Designing a minibinder against NrdH-redoxin from Rothia

Target sequence: MENRPQGTQADALKAIEDGSVVIYWRPGCPFCQALDEGLGEVGDRATWVNVWEDADASEFVKSVNDGNEVVPTVTTSEKSFVASSSKAPKIVALAIEKSGK

Starting binder sequence: GSEEELEEAFIELIDALELAYKYYKKKGDEEERKKYKEIYDEIVEIIKNNSYKIAYKKIKKILREKVDDEILISLYYILKSAISPVLEMED

Predicted structure:
């Protein structure tokens, strides 16, 4: 997670506008760790945003999750979703591939 | 049908609980490890002793009551996203 391309919420908004995938995360999150591991090299094509280090990112994640700072949250140009299931790495990898980025 | 959707949802939920348990076990965080082991055991007992419709309602309530635990909120989203809105309406 820490070794992935990091951005601010401002970077995330630009990435979403460009059709890129954004992954919101925090340290010590088991589901974030599982997503990171399951994505392999494809995860380097997303912009990762640490919600503990960016208050605007935290507020955005709350705004799409009923007021909850739930991570991992993945945002594309079309939607945001909580990516905590065992299926999430494949779903997110497909979203990254479809983005062409 | 709805029984198949519930079964898939419970499998996803159990997999996620096991993942959280294993994560904290590997970290040596005994408090969190025990917490997720206890939740896992409780959920398995609910599924074992109830119809899938009743189990779903009981589990949803347990997960919603843990509003300050982000990981349990994630499990709630797993449960909701795997279930058809029709199943919610039958109550």
């Amino acid at each position: 997670m820490e070794n992935r391309p990091q951005g601010t919420q401002a970077d995330a908004l630009k990435a979403i506008e460009d059709g890129s995938v954004v992954i919101y995360w925090r340290p010590g999150c088991p589901f974030c760790q599982a997503l990171d591991e399951g994505l392999g090299e494809v995860g380097d094509r997303a912009t990762w945003v640490n919600v503990w280090e960016d208050a605007d990112a935290s507020e955005f994640v709350k705004s799409v999750n009923d007021g909850n700072e739930v991570v991992p949250t993945v945002t594309t140009s079309e939607k945001s979703f909580v990516a905590s299931s065992s299926k999430a790495p494949k779903i997110v990898a497909l979203a990254i591939e479809k983005s062409g980025k | 049908g709805s029984e198949e959707e519930l079964e898939e949802a419970f499998i996803e939920l159990i997999d996620a609980l096991e993942l959280a348990y294993k994560y904290y076990k590997k970290k040596g965080d005994e408090e969190e490890r025990k917490k997720y082991k206890e939740i896992y055991d409780e959920i398995v007992e609910i599924i074992k002793n109830n119809s899938y419709k009743i189990a779903y309602k009981k589990i949803k309530k347990i997960l919603r009551e843990k509003v300050d635990d982000e990981i349990l909120i994630s499990l709630y989203y797993i449960l909701k996203s795997a279930i058809s809105p029709v199943l919610e309406m039958e109550d």

The site on NrdH-redoxin combines a hydrophobic patch at Pro30 and Phe31 with polar loops carrying Arg26, Asn65, Asp66 and Ser84 to Ser86, followed by Lys87. The binder meets it with helices 1 and 4, and every change is made to the binder. All structures and binding outcomes described here are computed predictions, not experimental measurements.

The first trial applies Tyr24Arg + Ile78Lys to the starting design. Tyr24 in helix 1 rests on the target's Pro30, and Ile78 in helix 4 on its Ser84 and Ser85. Predicted affinity falls sharply, and no reliable binding arrangement emerges. Both changes put positive charge against uncharged target residues, a plausible cost, though their effects cannot be separated.

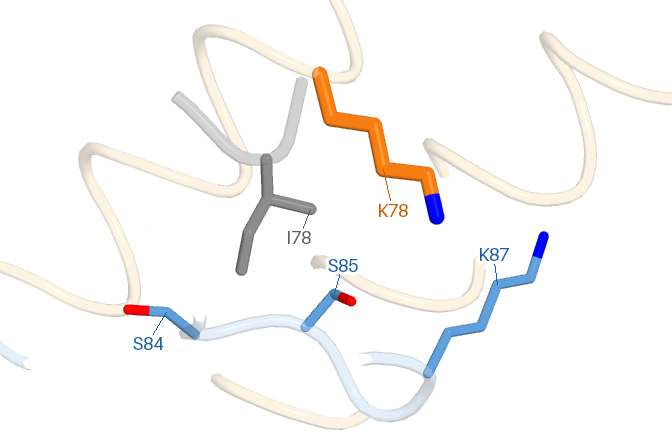
Ile78Lys is overlaid on the earlier design's pose near target Ser84, Ser85 and Lys87, with the old side chain gray, the new one orange and target residues blue. Here and below, any dashes link polar atoms that lie close in one sampled model; the description keeps to bonds found in a majority of the models.

Trial 2 is Glu12Gln + Tyr24Leu. Glu12 in helix 1 hydrogen-bonds to the target's Ser86 and forms a salt bridge with its Lys87, while Tyr24 touches its Pro30. The predicted effect is negative. Gln12 bonds to the target's Ser85 instead, Leu24 makes no lasting contact, and the binder's Leu19 and Leu75 lose contact with Pro30 and Phe31, respectively. Lost charge pairing and looser packing may both contribute.

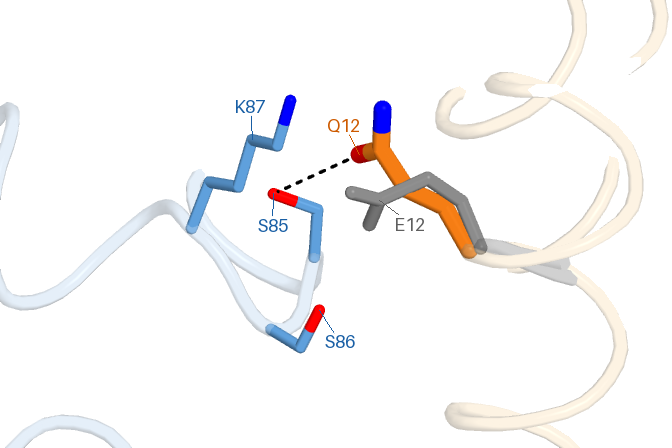
Glu12Gln is shown with target Ser85, Ser86 and Lys87.

Tyr24Asp + Ile71Lys, the third trial, replaces two residues that lie against the target's Pro30; Ile71, in helix 4, also touches its Phe31. The pair is computed to be highly unfavorable, leaving the binder's placement uncertain. Charged groups are costly to remove from water, and this hydrophobic patch probably offers little in return.

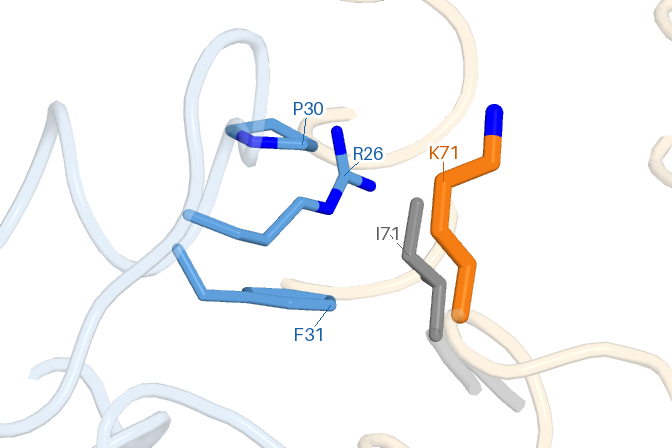
Ile71Lys is shown with target Arg26, Pro30 and Phe31.

Trial 4, Ile39Leu, alters a helix 2 residue with no persistent target contact. Predicted affinity is essentially unchanged. Leu39 also stays clear of the target, as expected of a conservative swap outside the interface, although the backbone of the binder's Ser74 gains a hydrogen bond to the target's Ser84. The starting design is retained.

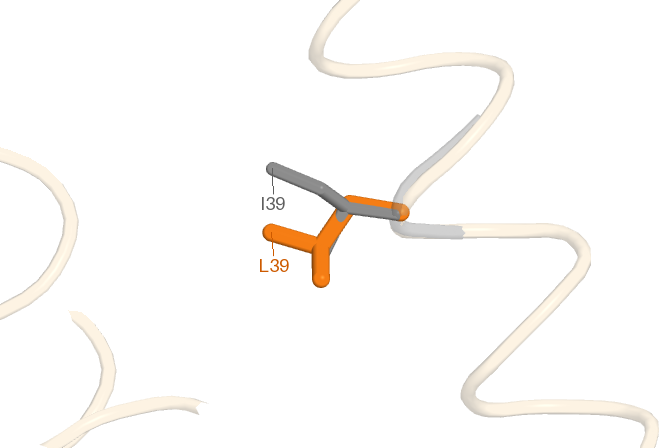
Ile39Leu is shown with no target residue near enough to draw.

In trial 5, Leu19Met + Glu70Leu, the helix 1 leucine covers the target's Pro30, Phe31 and Ala34. The helix 4 glutamate forms a salt bridge with the target's Arg26 and a hydrogen bond to its Val71 backbone. Predicted affinity drops steeply, with no dependable model of the complex. Leucine can make neither polar interaction, which is a likely cause, but the more flexible methionine may share responsibility.

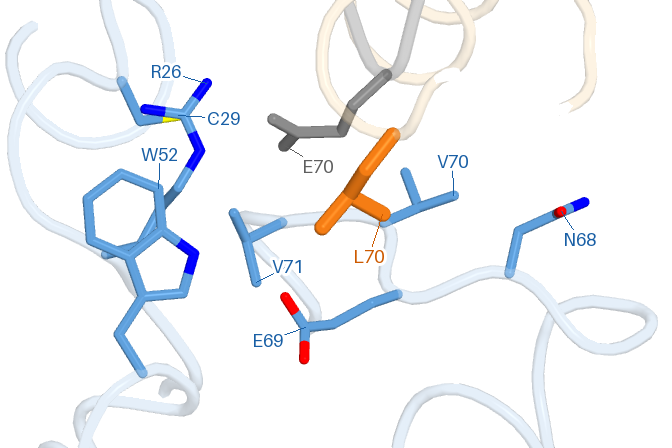
Glu70Leu is shown among target residues including Arg26, Trp52, Glu69 and Val71.

Trial 6 combines Ile73Thr + Ile78Leu in helix 4. Ile73 sits against the target's Asn68 and Val70, and Ile78 against its Ser84 and Ser85. The predicted effect is strongly negative, and the binder finds no well-defined position. Threonine is smaller and more polar than isoleucine and may cover Val70 poorly, though this trial alone cannot clear Leu78.

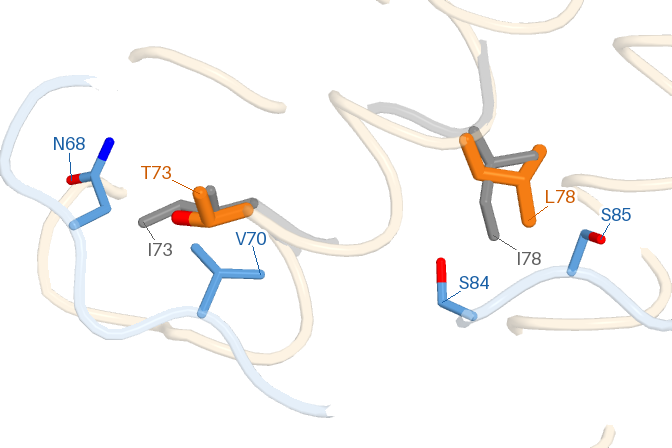
Ile73Thr + Ile78Leu is shown with target Asn68, Val70, Ser84 and Ser85.

Tyr24Trp + Tyr77His follows in trial 7. Tyr24 contacts the target's Pro30, while Tyr77 in helix 4 rests on its Val82 and hydrogen-bonds to Asp66 and the Asn65 backbone. Predicted affinity falls. Trp24 still touches Pro30 and His77 still touches Val82, but the bonds to Asn65 and Asp66 disappear. The shorter histidine probably cannot span the distance that the tyrosine hydroxyl does.

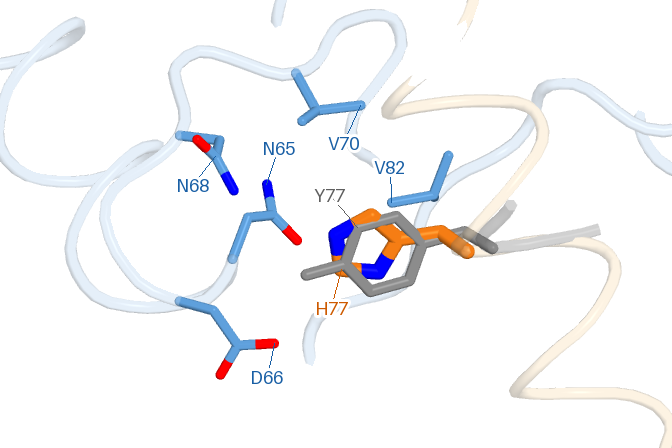
Tyr77His is shown with target Asn65, Asp66, Asn68, Val70 and Val82.

Trial 8, Ser81Gln, concerns a helix 4 serine that makes no steady contact with the target. Predicted affinity rises markedly. Gln81 lies against the target's Val82 and hydrogen-bonds to its backbone, apparently because the longer side chain carries an amide within reach of that strand. The binder's Lys80 also gains a salt bridge with the target's Asp66, and its Ser74 backbone bonds to the target's Ser84. This variant becomes the best design so far and the basis of subsequent changes.

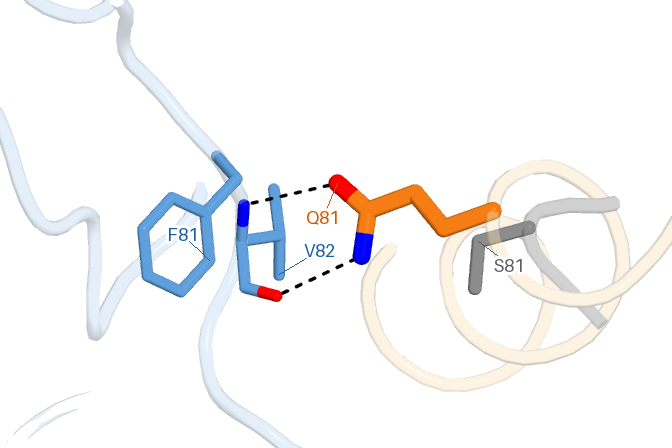
Ser81Gln is shown with target Phe81 and Val82.

Trial 9 makes Ile73Gln + Ser74Leu. Ile73 touches the target's Asn68 and Val70; Ser74 sits against its Phe31 and bonds through the backbone to its Ser84. The combination is computed to be very unfavorable, and no credible complex results. Leucine may crowd a space suited to serine, and glutamine may be too polar a partner for Val70.

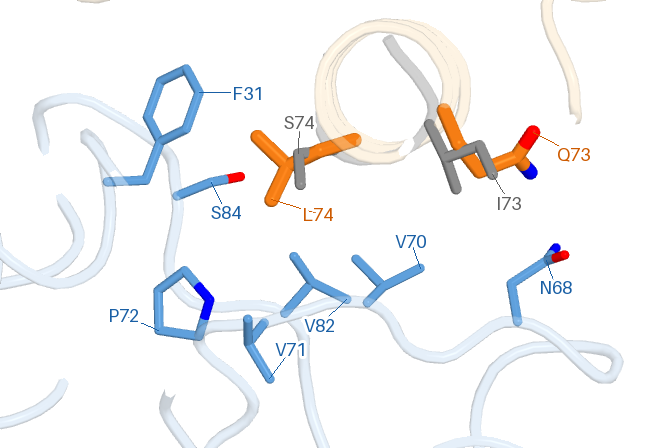
Ile73Gln + Ser74Leu is shown among target residues including Phe31, Asn68, Val70 and Ser84.

Glu12Arg + Ser74Arg, trial 10, replaces the glutamate that contacts the target's Ser86 and Lys87, along with the serine beside its Phe31. A large fall in predicted affinity follows, and the binding arrangement is unresolved. Arg12 would bring like charge toward Lys87, while Arg74 would add bulk in the middle of the interface. Either could be enough.

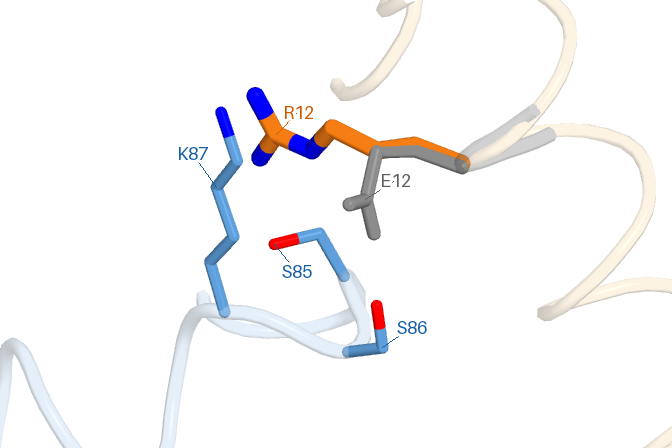
Glu12Arg is overlaid on the earlier design's pose near target Ser85, Ser86 and Lys87.

Trial 11 is Glu70Trp + Lys80Val. These helix 4 residues form salt bridges with the target's Arg26 and Asp66, respectively, and Glu70 also bonds to its Val71 backbone. The predicted effect is heavily negative. Trp70 leans on the target's Arg26 and Trp52, Val80 has no lasting contact, and the binder's Tyr24 and Ser74 lose their links to Pro30 and Ser84. The new aromatic packing seems a poor substitute for the charge pairs.

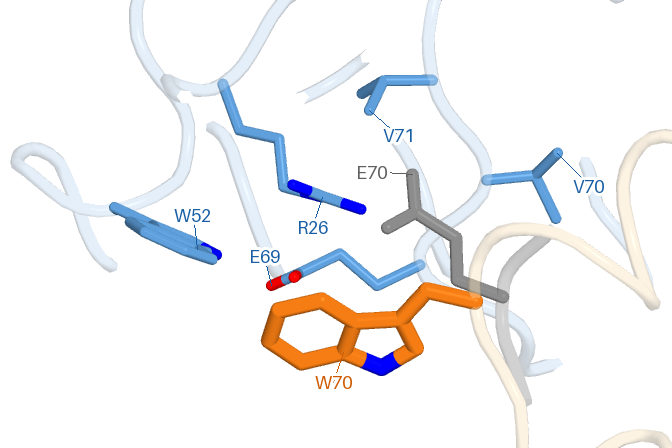
Glu70Trp is shown with target Arg26, Trp52, Glu69, Val70 and Val71.

In trial 12, Ile71Thr + Ile78Leu, the first isoleucine touches the target's Pro30 and Phe31 and the second its Ser84 and Ser85. The pair is computed to be roughly neutral and is not kept. Thr71 preserves the packing and adds a hydrogen bond to the target's Arg26, while Leu78 touches only Ser85. The binder's Glu70 shifts from the target's Val71 toward Arg26, and its Ala20 replaces Ala16 against Phe31. Gains and losses may cancel. The tolerance of Leu78 here suggests that Thr73 was the main problem in trial 6.

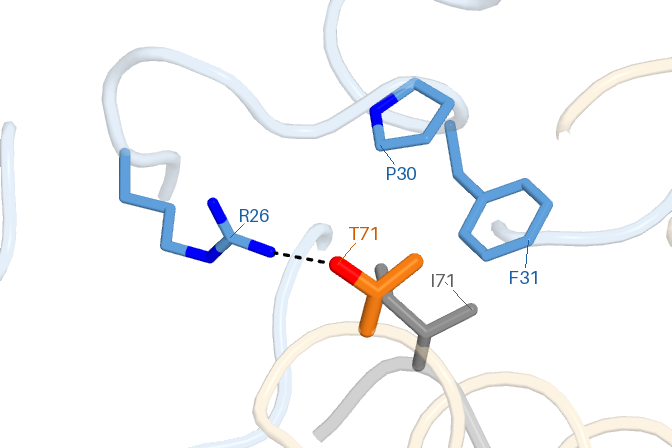
Ile71Thr is shown with target Arg26, Pro30 and Phe31.

Trial 13 introduces Glu8Tyr + Gln81Leu. In the best design so far, Glu8 in helix 1 forms a salt bridge with the target's Lys87, and Gln81 engages its Val82. Predicted affinity falls a long way. Tyr8 still touches and hydrogen-bonds to Lys87, but without a charge, and Leu81 makes no persistent contact. Given trial 8, losing the glutamine amide probably matters, though Tyr8 may add to the cost.

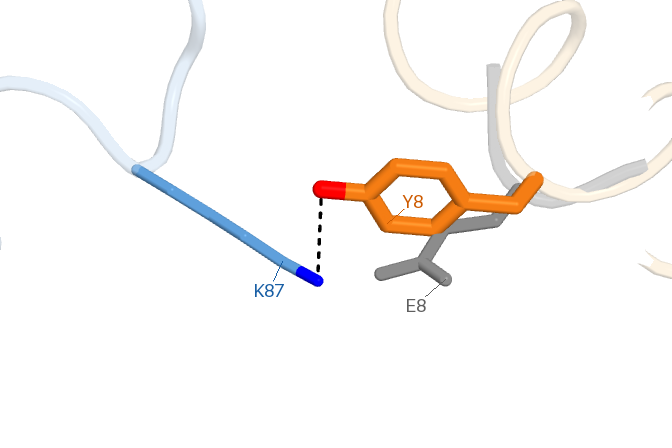
Glu8Tyr is shown with target Lys87.

Glu70Asp + Tyr77Val makes up trial 14. Glu70 interacts with the target's Arg26 and Val71, and Tyr77 with its Asn65, Asp66 and Val82. The changes are computed to be unfavorable. Asp70 keeps the salt bridge but not the Val71 bond, and Val77 touches only Val82. The binder also loses the Lys80 salt bridge, the Ser74 backbone bond and the Gln81 packing, which suggests that the tyrosine helps seat this stretch of helix.

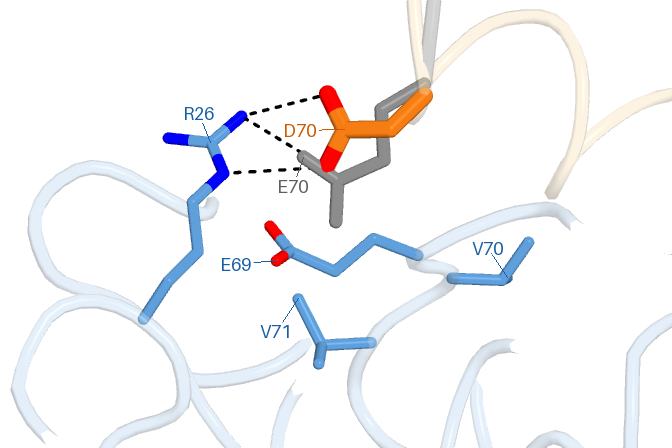
Glu70Asp is shown with target Arg26, Glu69, Val70 and Val71.

Trial 15 changes only Ile73, which lies against the target's Asn68 and Val70, giving Ile73Arg. Predicted affinity declines sharply. Arg73 keeps contact with Asn68 but loses Val70. This isolated change, read alongside the threonine and glutamine variants, suggests that the position needs a hydrophobic side chain.

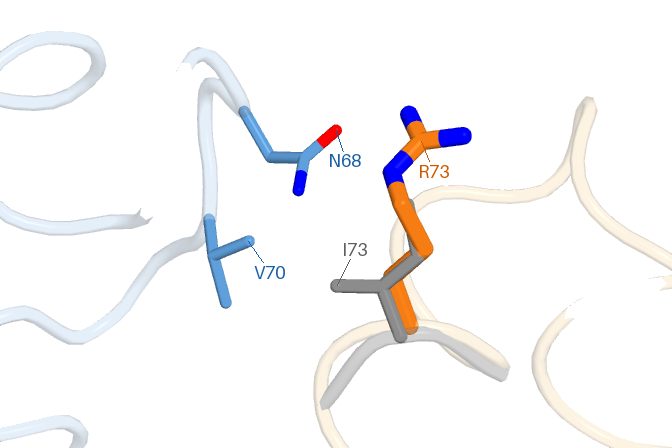
Ile73Arg is shown with target Asn68 and Val70.

Glu12Trp, in trial 16, replaces the residue that hydrogen-bonds to the target's Ser86 and rests on its Lys87. The predicted effect is large and negative. Trp12 touches Lys87 but makes no bond to Ser86. The binder's Tyr23 loses the target's Gln33, and its Glu70 loses the Val71 bond and approaches the like-charged target Glu69. The bulky ring probably displaces the binder as well as removing polar contacts.

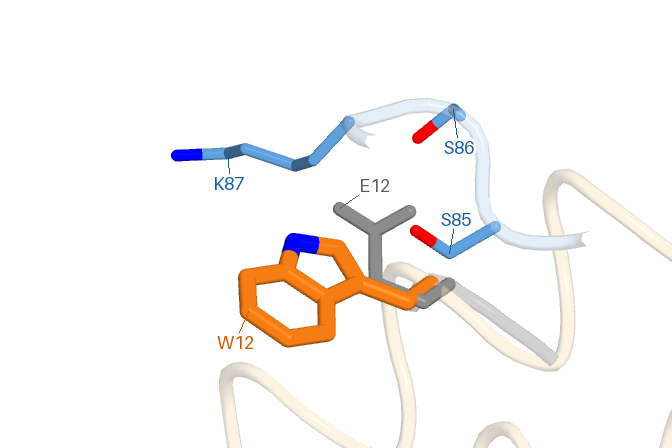
Glu12Trp is shown with target Ser85, Ser86 and Lys87.

Trial 17 pairs Ala16Ser + Leu87Met. Ala16 in helix 1 touches the target's Phe31, whereas Leu87, in a binder loop, has no steady contact. Predicted affinity rises, and both changes are carried forward. Ser16 hydrogen-bonds to the backbone of the target's Ser84 and Ser86, and the binder's Ala20 now meets Phe31. Meanwhile, the binder's Glu12 loses a bond to Ser86, Glu70 its bond to Val71, and Ile73 its contact with Val70. Met87 stays off the target, so the small hydroxyl at position 16 is the likelier contributor, though it is not tested alone.

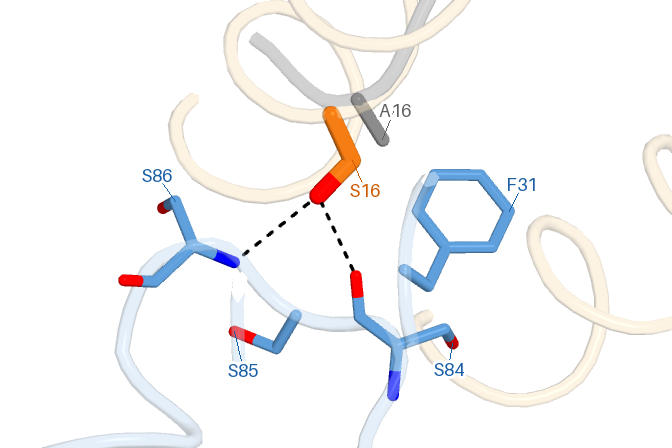
Ala16Ser is shown with target Phe31, Ser84, Ser85 and Ser86.

Trial 18 is Leu17Thr + Glu70Asp. Leu17 in helix 1 makes no lasting target contact, while Glu70 pairs with the target's Arg26 but now lies close to its Glu69. The predicted effect is positive, and both changes are kept. Asp70 holds the salt bridge without the like-charge approach, and the binder's Ile73 regains the target's Val70. The shorter acid may relieve repulsion, which would point to Val77 as the liability in trial 14. Thr17 makes no contact, so any contribution from it is unexplained.

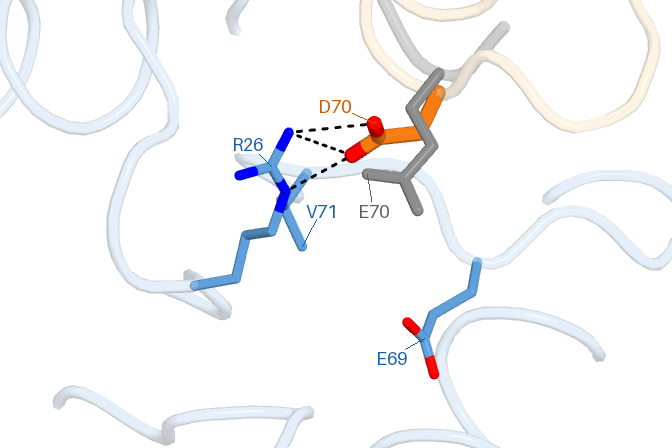
Glu70Asp is shown with target Arg26, Glu69 and Val71.

The best design overall carries Ala16Ser + Leu17Thr + Glu70Asp + Ser81Gln + Leu87Met. Its predicted affinity is far above that of the starting design, and its interface is modelled with confidence.

Final binder sequence: GSEEELEEAFIELIDSTELAYKYYKKKGDEEERKKYKEIYDEIVEIIKNNSYKIAYKKIKKILREKVDDDILISLYYILKQAISPVMEMED

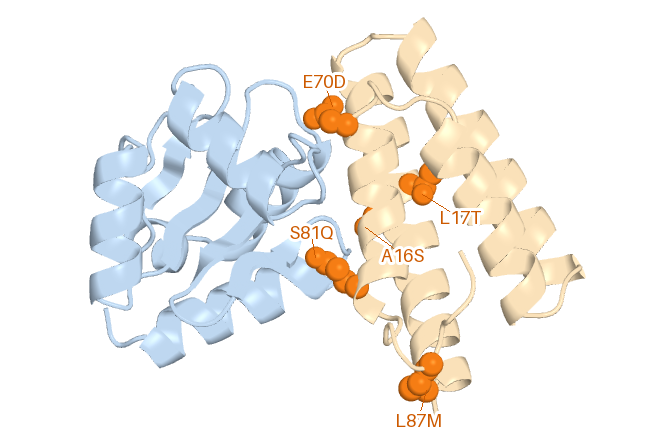
The final complex shows the target in pale blue and the binder in pale orange, with side chains that differ from the start as orange spheres.

The predictions favor a binder that covers the target's Pro30 and Phe31 with uncharged side chains, here Leu19, Ala20, Tyr23, Tyr24, Ile71 and Leu75, with a small residue at position 74. They also favor isoleucine at 73 against the target's Val70 and a hydrophobic residue at 78 by its Ser85. Around this core, they favor polar groups of suitable reach: Gln81 for the target's Val82 backbone, Tyr77 for its Asn65 and Asp66, and Ser16 and Glu12 for its serine loop and Lys87. An acid at 70, probably best as aspartate, and a lysine at 80 complement the target's Arg26 and Asp66. Designs are predicted to suffer when they put charge on the hydrophobic patch or at 73, add bulk at 12 or 74, shorten Tyr77, or trade salt bridges and hydrogen bonds for packing alone.